# Designing a minibinder for an antitoxin domain

The target is the Antitoxin Xre/MbcA/ParS-like toxin-binding domain-containing protein from Thalassorhabdomicrobium marinisediminis.

Target sequence: MSEEAWAEARGPDSAGPLSQDQLLRLSGILGIYQSLELFFSKPMARDWLTKPNDGPLFGGLRPVDAALAGGLPMIVQIRDHVDALLQGN

Starting binder: MSEEEIREYYELLSKKLEEFGEFALETYKELTGKESEEKEKAVEELVEEMKEIVKEYLLENPDDSPEEIKEAFKYILQKMEDKLLEIFSR

Here is the predicted structure of the unmutated complex.
């Protein structure tokens, strides 16, 4: 398939596939969600991720917004934070 | 487990799958700033597929403990994430 056929198939006006960076962010955020879902006996992971959090890591931001804004480095910090919560230390 | 307990587990896990799919779509919208009817439909179909997998698991393993169910659901969630990433990579 020619490069021109590839470009035409994608189309600049359509919702295209996620970039590699966007896929990595999505994967990390979904991983945090999974950890929370397994921890809570009720479906509360969405609430935790989407409600403002006054903890030192978030400073009043919603954890999902911190992850989207900070990218992979922030996502790793959030995963470490959640892992610590799940271990009960 | 009684038939009632199996039904209760199915309802709980199904809701978790539904919310996971919804959250993934919301995150996609936040990342791209756009909506995709195609991806919304694909995620909805995936949620129904994953619900059937949960149903089959519970019916085939009625004596599994809460910990065994949790471990099985962990695996089911990992499979759903893989499929979600495939949908969003198209």
């Amino acid at each position: 398939m020619s490069e021109e056929a590839w470009a035409e198939a994608r189309g600049p006006d359509s919702a295209g596939p996620l970039s590699q960076d966007q896929l990595l962010r999505l994967s990390g955020i979904l991983g945090i969600y999974q950890s929370l879902e397994l921890f809570f006996s009720k479906p509360m992971a969405r609430d935790w991720l989407t409600k403002p959090n006054d903890g030192p890591l978030f400073g009043g931001l919603r954890p999902v917004d911190a992850a989207l804004a900070g990218g992979l480095p922030m996502i790793v910090q959030i995963r470490d934070h959640v892992d610590a919560l799940l271990q009960g230390n | 487990m009684s038939e009632e307990e199996i039904r209760e587990y199915y309802e709980l896990l199904s809701k978790k799958l539904e919310e996971f799919g919804e959250f993934a779509l919301e995150t996609y919208k936040e990342l791209t700033g756009k909506e995709s009817e195609e991806k919304e439909k694909a995620v909805e179909e995936l949620v129904e597929e994953m619900k059937e997998i949960v149903k089959e698991y519970l019916l085939e393993n009625p004596d599994d403990s809460p910990e065994e169910i949790k471990e099985a659901f962990k695996y089911i969630l990992q499979k759903m994430e893989d499929k979600l990433l495939e949908i969003f990579s198209r």

Every structure and binding outcome here is computed, not measured.

## Round 1

Q: The starting binder, the first parent sequence, takes F to L at position 20, E to P at 26, T to A at 32 and L to F at 85. F20 rests on target L30, Y33 and Q34, E26 pairs with target R46, T32 grazes target L18 and Q22, and L85 meets target L26 and S27. What happens?

A: The predicted loss is large, and no reliable pose emerges. Proline may disrupt the first helix, though no edit is isolated.

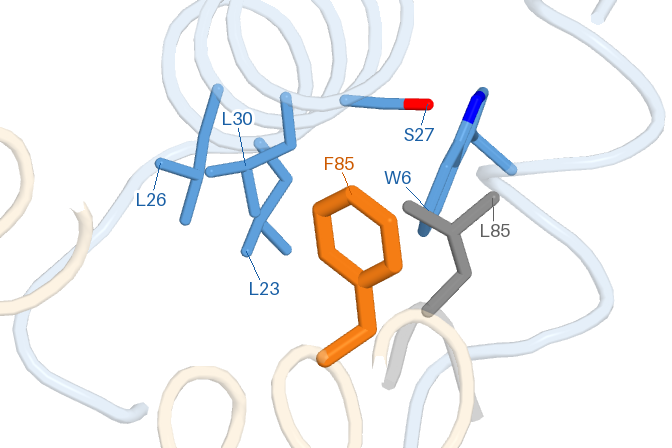
L to F at binder position 85 near target L23, L26 and S27, with the old side chain gray, the new one orange and target residues blue. The close-ups each come from a single predicted structure, whose polar contacts are dashed; a bond that most other predictions lack is treated as absent in the text.

## Round 2

Q: Binder loop residues K34 and E35 only brush target D13 and A15. What comes of K to G at position 34 with E to P at 35?

A: The pair is predicted to boost binding and enters the parent sequence. Neither new residue holds a steady contact, though binder F23 now reaches target T50. Flexible glycine beside rigid proline may suit the turn.

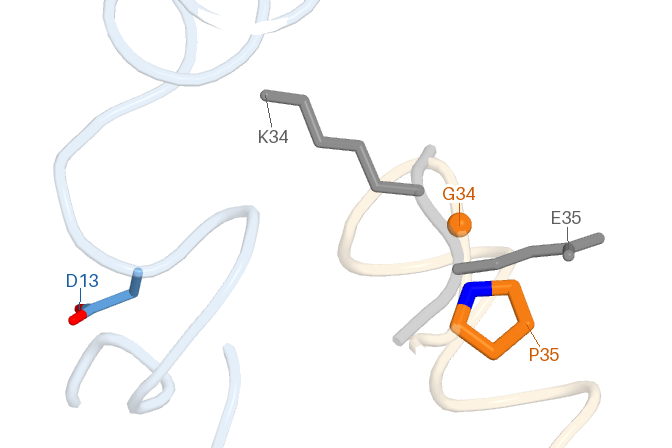
K to G at position 34 and E to P at 35, with target D13.

## Round 3

Q: Binder E19 makes a backbone hydrogen bond to target Y33, while E81 hydrogen-bonds to target S27 and Q34 and leans on L30. How do E to L at position 19 and E to H at 81 fare?

A: The variant is superior by the score, and both edits are kept. L19 retains the backbone bond and adds packing on target P43. H81 bonds to target Q34 and the S27 backbone while lying against S27 and L30. Either could help: leucine removes a charge near target E37, and histidine combines hydrogen bonding with a flat packing surface.

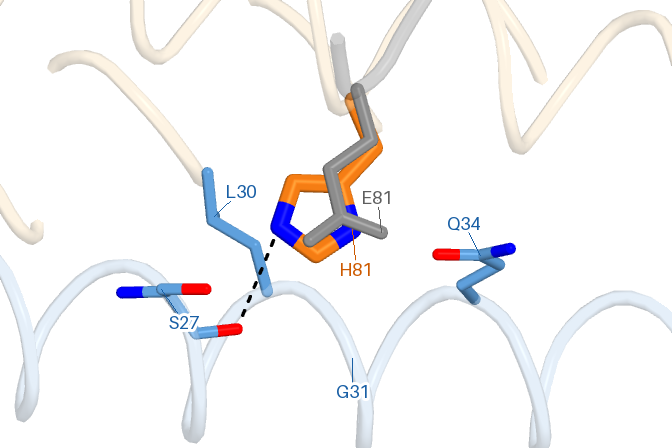
E to H at position 81, with target S27, L30 and Q34.

## Round 4

Q: Binder L12 skims target S41 to P43, E22 and E26 form salt bridges with target R46, and L31 lies on target L26 and L68. What follows L to Y at position 12, E to Q at 22, E to Y at 26 and L to N at 31?

A: A large predicted loss, with no dependable pose. Removing both acidic partners of R46 or putting polar asparagine among leucines could each be responsible.

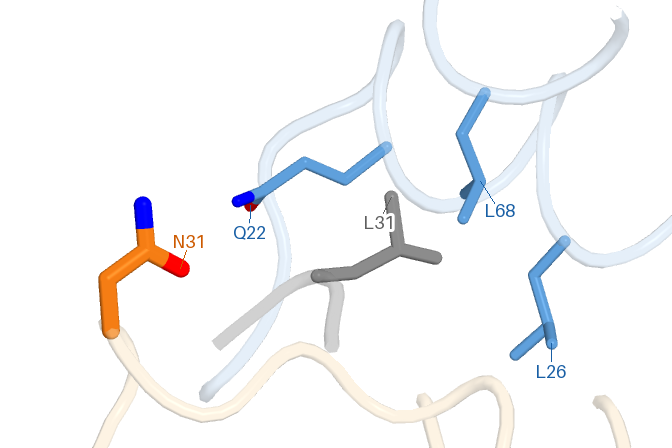
L to N at position 31, laid onto the earlier pose, with target Q22, L26 and L68.

## Round 5

Q: Binder K15 lies against target P43. Does K to R at position 15 matter?

A: Predicted binding is about level, so the parent sequence stands. Arginine keeps the P43 contact but sits near the like charge of target R46, and binder E26 loses its salt bridge there. That bridge seems dispensable.

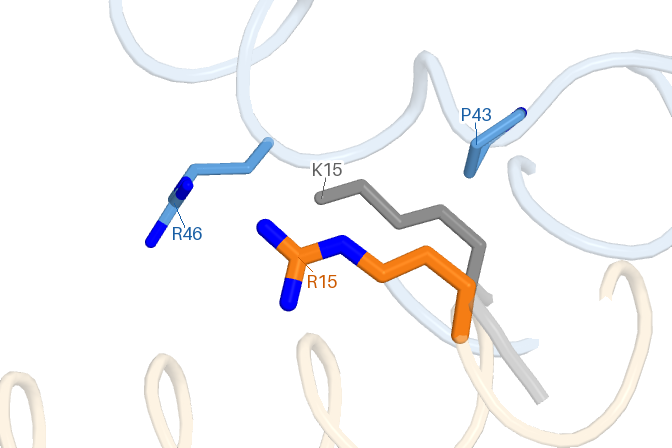
K to R at position 15, with target P43 and R46.

## Round 6

Q: Binder E30 touches target L68. What does E to Y at position 30 do?

A: The score hardly moves, and the edit is dropped. Tyrosine reaches target W6 and A9 as well as L68, but binder E22 loses target R46 and binder L31 leaves L68. These shifts may cancel out.

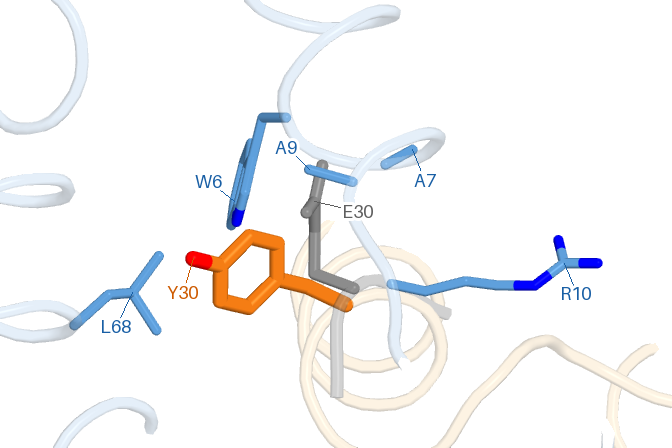
E to Y at position 30, with the old binder laid onto the new pose, near target W6, A9 and L68.

## Round 7

Q: Binder F73 grazes target L38, and E86 has no lasting contact. What about F to W at position 73 with E to V at 86?

A: Predicted binding is essentially unchanged, and neither is kept. W73 only skims target E37 and L38, while V86 stays unengaged. Both positions appear peripheral.

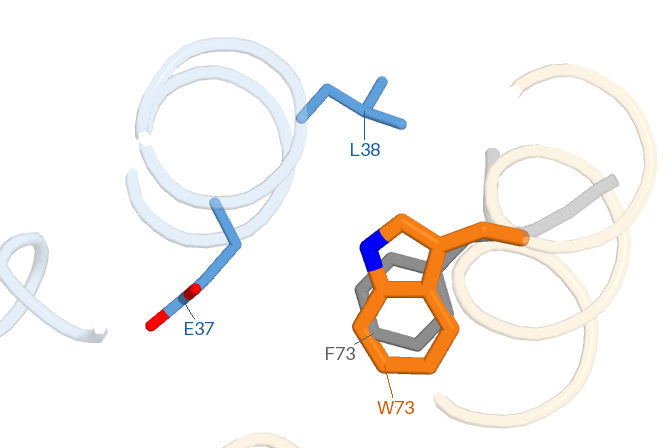
F to W at position 73, with target E37 and L38.

## Round 8

Q: Binder K39 makes no steady contact, and F88 rests on target L26. How do K to L at position 39 and F to Y at 88 compare with the parent sequence?

A: They are predicted to diminish binding and are discarded. L39 stays off the target. Y88 spreads across target L23, L26 and L30, but binder A24 and L85 lose their packing on L30 and L26, respectively. The tyrosine may crowd this nonpolar patch, though position 39 could contribute.

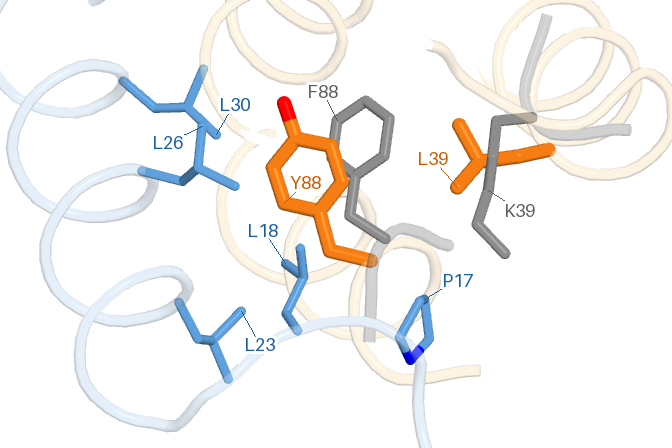
F to Y at position 88 and K to L at 39, with target L23, L26 and L30.

## Round 9

Q: Binder T27 sits against target L26 and I29. What results from T to I at position 27?

A: A predicted gain, which is carried forward. Isoleucine touches the same residues, and replacing a hydroxyl with hydrocarbon probably suits them. Binder L31 shifts from target L26 to L18 and Q22, and binder P35 gains a backbone bond with target A15.

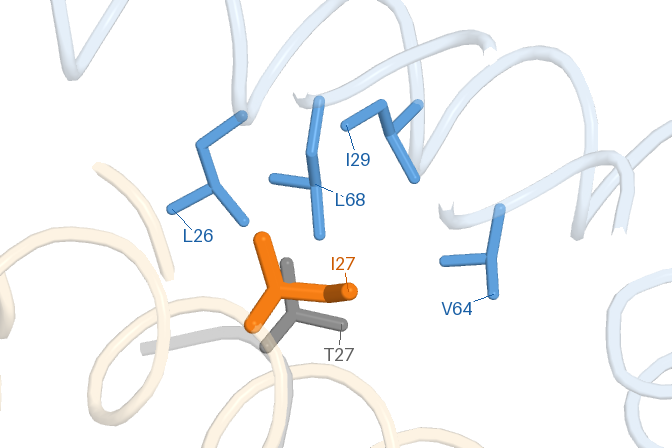
T to I at position 27, with target L26, I29, V64 and L68.

## Round 10

Q: Binder E30 meets target L68, and S36 hydrogen-bonds to the backbone of target A15. What is the effect of E to R at position 30 with S to Y at 36?

A: The result is roughly a tie, so the parent sequence stays. R30 forms a salt bridge with target D65, but Y36 loses hold, and binder Y28 gives up its bonds to target A15 and G16. The new bridge may offset a looser loop.

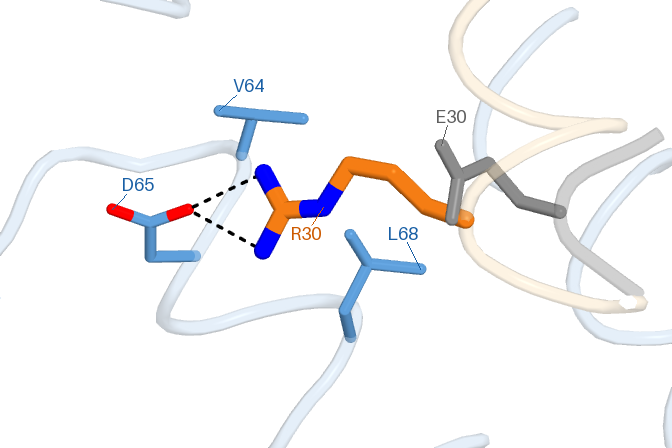
E to R at position 30, with target D65 and L68.

## Round 11

Q: Binder L19 touches target P43, Y28 bonds to the backbone of target A15 and G16, E37 brushes target D13, and F88 covers target L18 and L26. What comes of L to D at position 19, Y to F at 28, E to A at 37 and F to I at 88?

A: The variant is far inferior by the score. D19 brings a negative charge near target E37, and F28, lacking the hydroxyl, leaves the loop for target L26. A37 makes no steady contact, and I88 keeps its packing but loses a backbone bond to target L18. Several of these may add up.

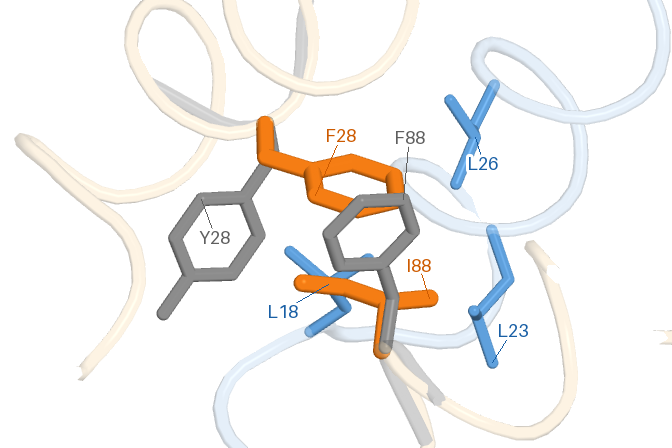
F to I at position 88 and Y to F at 28, with the old binder laid onto the new pose, near target L18, L23 and L26.

## Round 12

Q: Binder K16 hydrogen-bonds to the backbone of target E37, F40 and S41, while Y28 holds target A15 and G16, E30 meets target L68, and F88 covers target L18 and L26. What follows K to A at position 16, Y to F at 28, E to Q at 30 and F to A at 88?

A: Predicted binding falls sharply. A16 cannot make lysine's bonds, F28 again leaves the loop, and A88 no longer reaches target L26, while Q30 keeps L68. The lost anchors probably matter, but their shares are unknown.

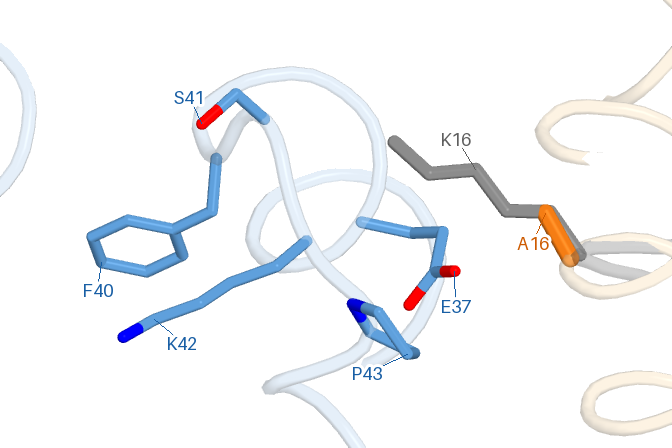
K to A at position 16, with target E37, F40 and S41.

## Round 13

Q: Binder L12 skims target S41 and P43, and H81 hydrogen-bonds to target S27 and Q34. How do L to F at position 12 and H to F at 81 fare?

A: They bring a large predicted loss. F81 packs against target S27, L30, G31 and Q34 but cannot hydrogen-bond. F12 settles on target S41, and binder K16 loses its bond there. Either missing bonds or crowding could explain the drop.

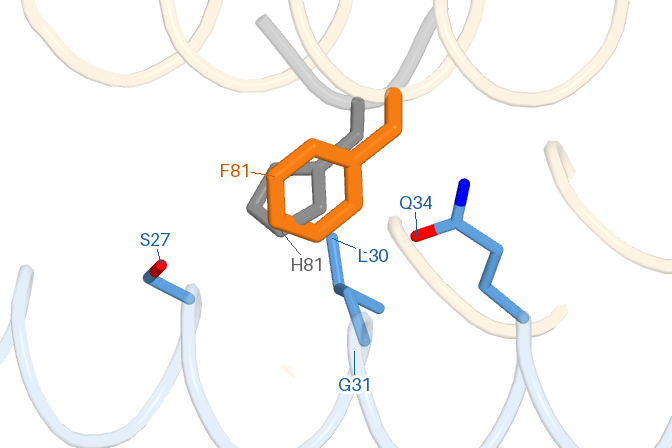
H to F at position 81, with target S27, L30, G31 and Q34.

## Round 14

Q: Binder S36 bonds to the backbone of target A15. What does S to N at position 36 do?

A: The score is about the same, and the edit is set aside. Asparagine preserves the bond and adds packing on A15, so either small polar residue seems to serve.

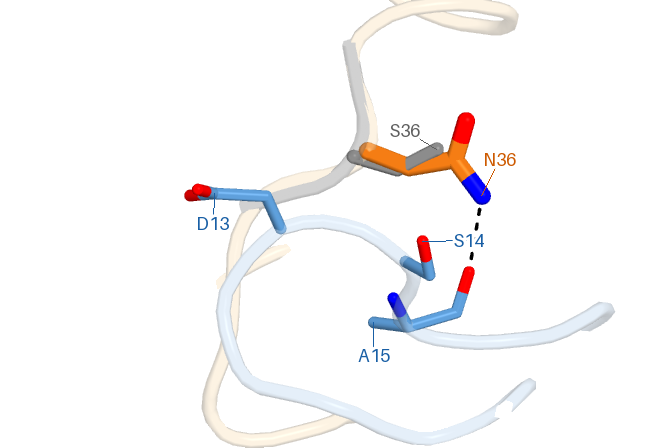
S to N at position 36, with target D13, S14 and A15.

## Round 15

Q: Binder L12 grazes target S41 and P43, H81 bonds to target S27 and Q34, L85 meets target L26 and S27, and S89 touches target L23. What happens with L to F at position 12, H to I at 81, L to I at 85 and S to K at 89?

A: The set is predicted to diminish binding greatly. I85 and K89 keep the old contacts, but I81 makes no hydrogen bonds, and binder K16 again loses target S41. This echoes round 13, yet both variants carry F12, so position 81 cannot take sole blame.

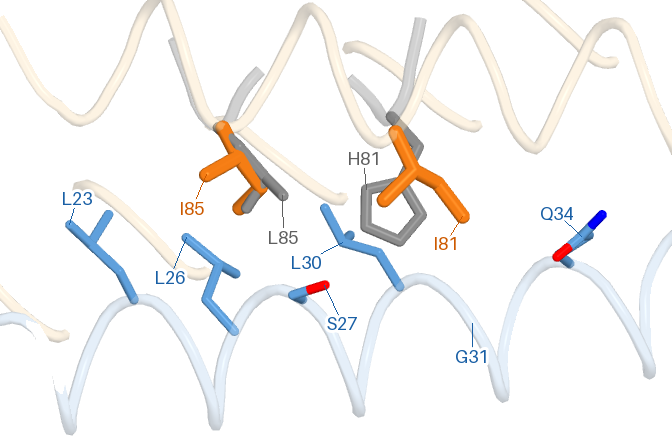
H to I at position 81 and L to I at 85, with target L26, S27, L30 and Q34.

## Round 16

Q: Binder K15 brushes target P43, T32 skims target A15, G16 and L18, S36 bonds to target A15, and K79 has no steady contact. What results from K to Y at position 15, T to A at 32, S to N at 36 and K to E at 79?

A: Together they give a predicted gain and are all kept. Y15 packs on target P43, and N36 adds target S14 while keeping the A15 bond. A32 and E79 remain largely unengaged, and binder E26 loses target R46. An aromatic ring against proline is a plausible cause, especially as N36 alone changes little, but it is not isolated.

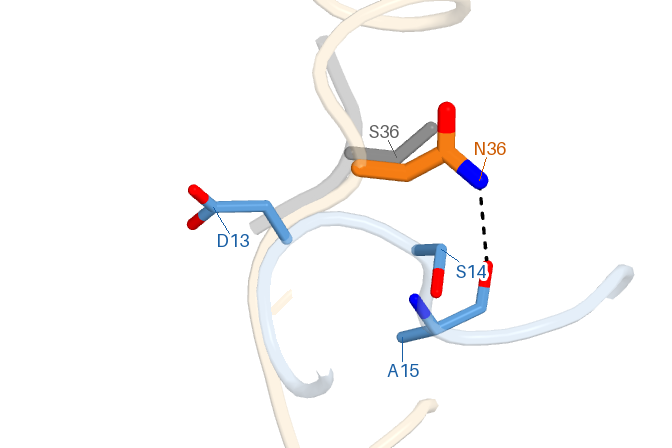
S to N at position 36, with target D13, S14 and A15.

## The final design

The best design overall carries the edits from rounds 2, 3, 9 and 16. It is far superior to the start by the score, with a confidently predicted interface.

Final binder: MSEEEIREYYELLSYKLELFGEFALEIYKELAGGPNEEKEKAVEELVEEMKEIVKEYLLENPDDSPEEIKEAFKYILQEMHDKLLEIFSR

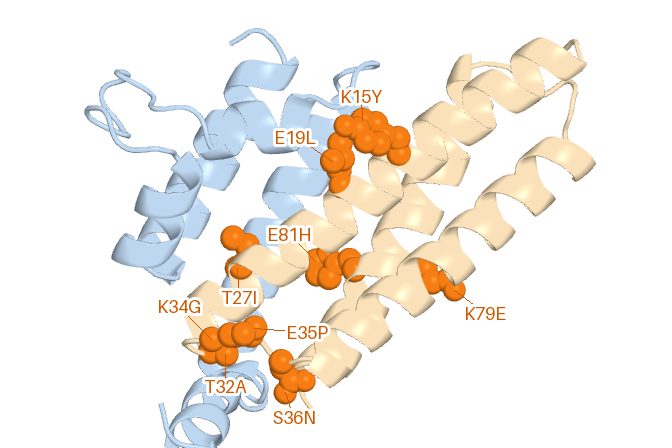
The final complex, with the target pale blue, the binder pale orange and side chains that differ from the start as orange spheres.

## What this target wants from a binder

The predictions favor a nonpolar core of binder F20, F23, I27, L31, L85 and F88 over target L18, L26, I29, L30, Y33 and L68. Isoleucine over threonine at position 27 is the one gain traced to a single edit.

Around that core, they favor side chains that hydrogen-bond: binder K16 to the backbone of target E37, F40 and S41, Y28 to target A15 and G16, and H81 to target S27 and Q34. The best design also sets Y15 and L19 against target P43, keeps E22 beside target R46, and runs G34, P35 and a small polar residue at 36 along the target's loop. Binder positions 30, 73 and 86 appear tolerant.

The patterns to avoid, all inferred from combined edits, are stripping hydrogen-bonding groups from binder positions 16, 28 or 81, replacing F88, and placing an aromatic at 12, an acid at 19, asparagine at 31 or proline within the first helix. Extra contacts alone do not ensure a predicted gain.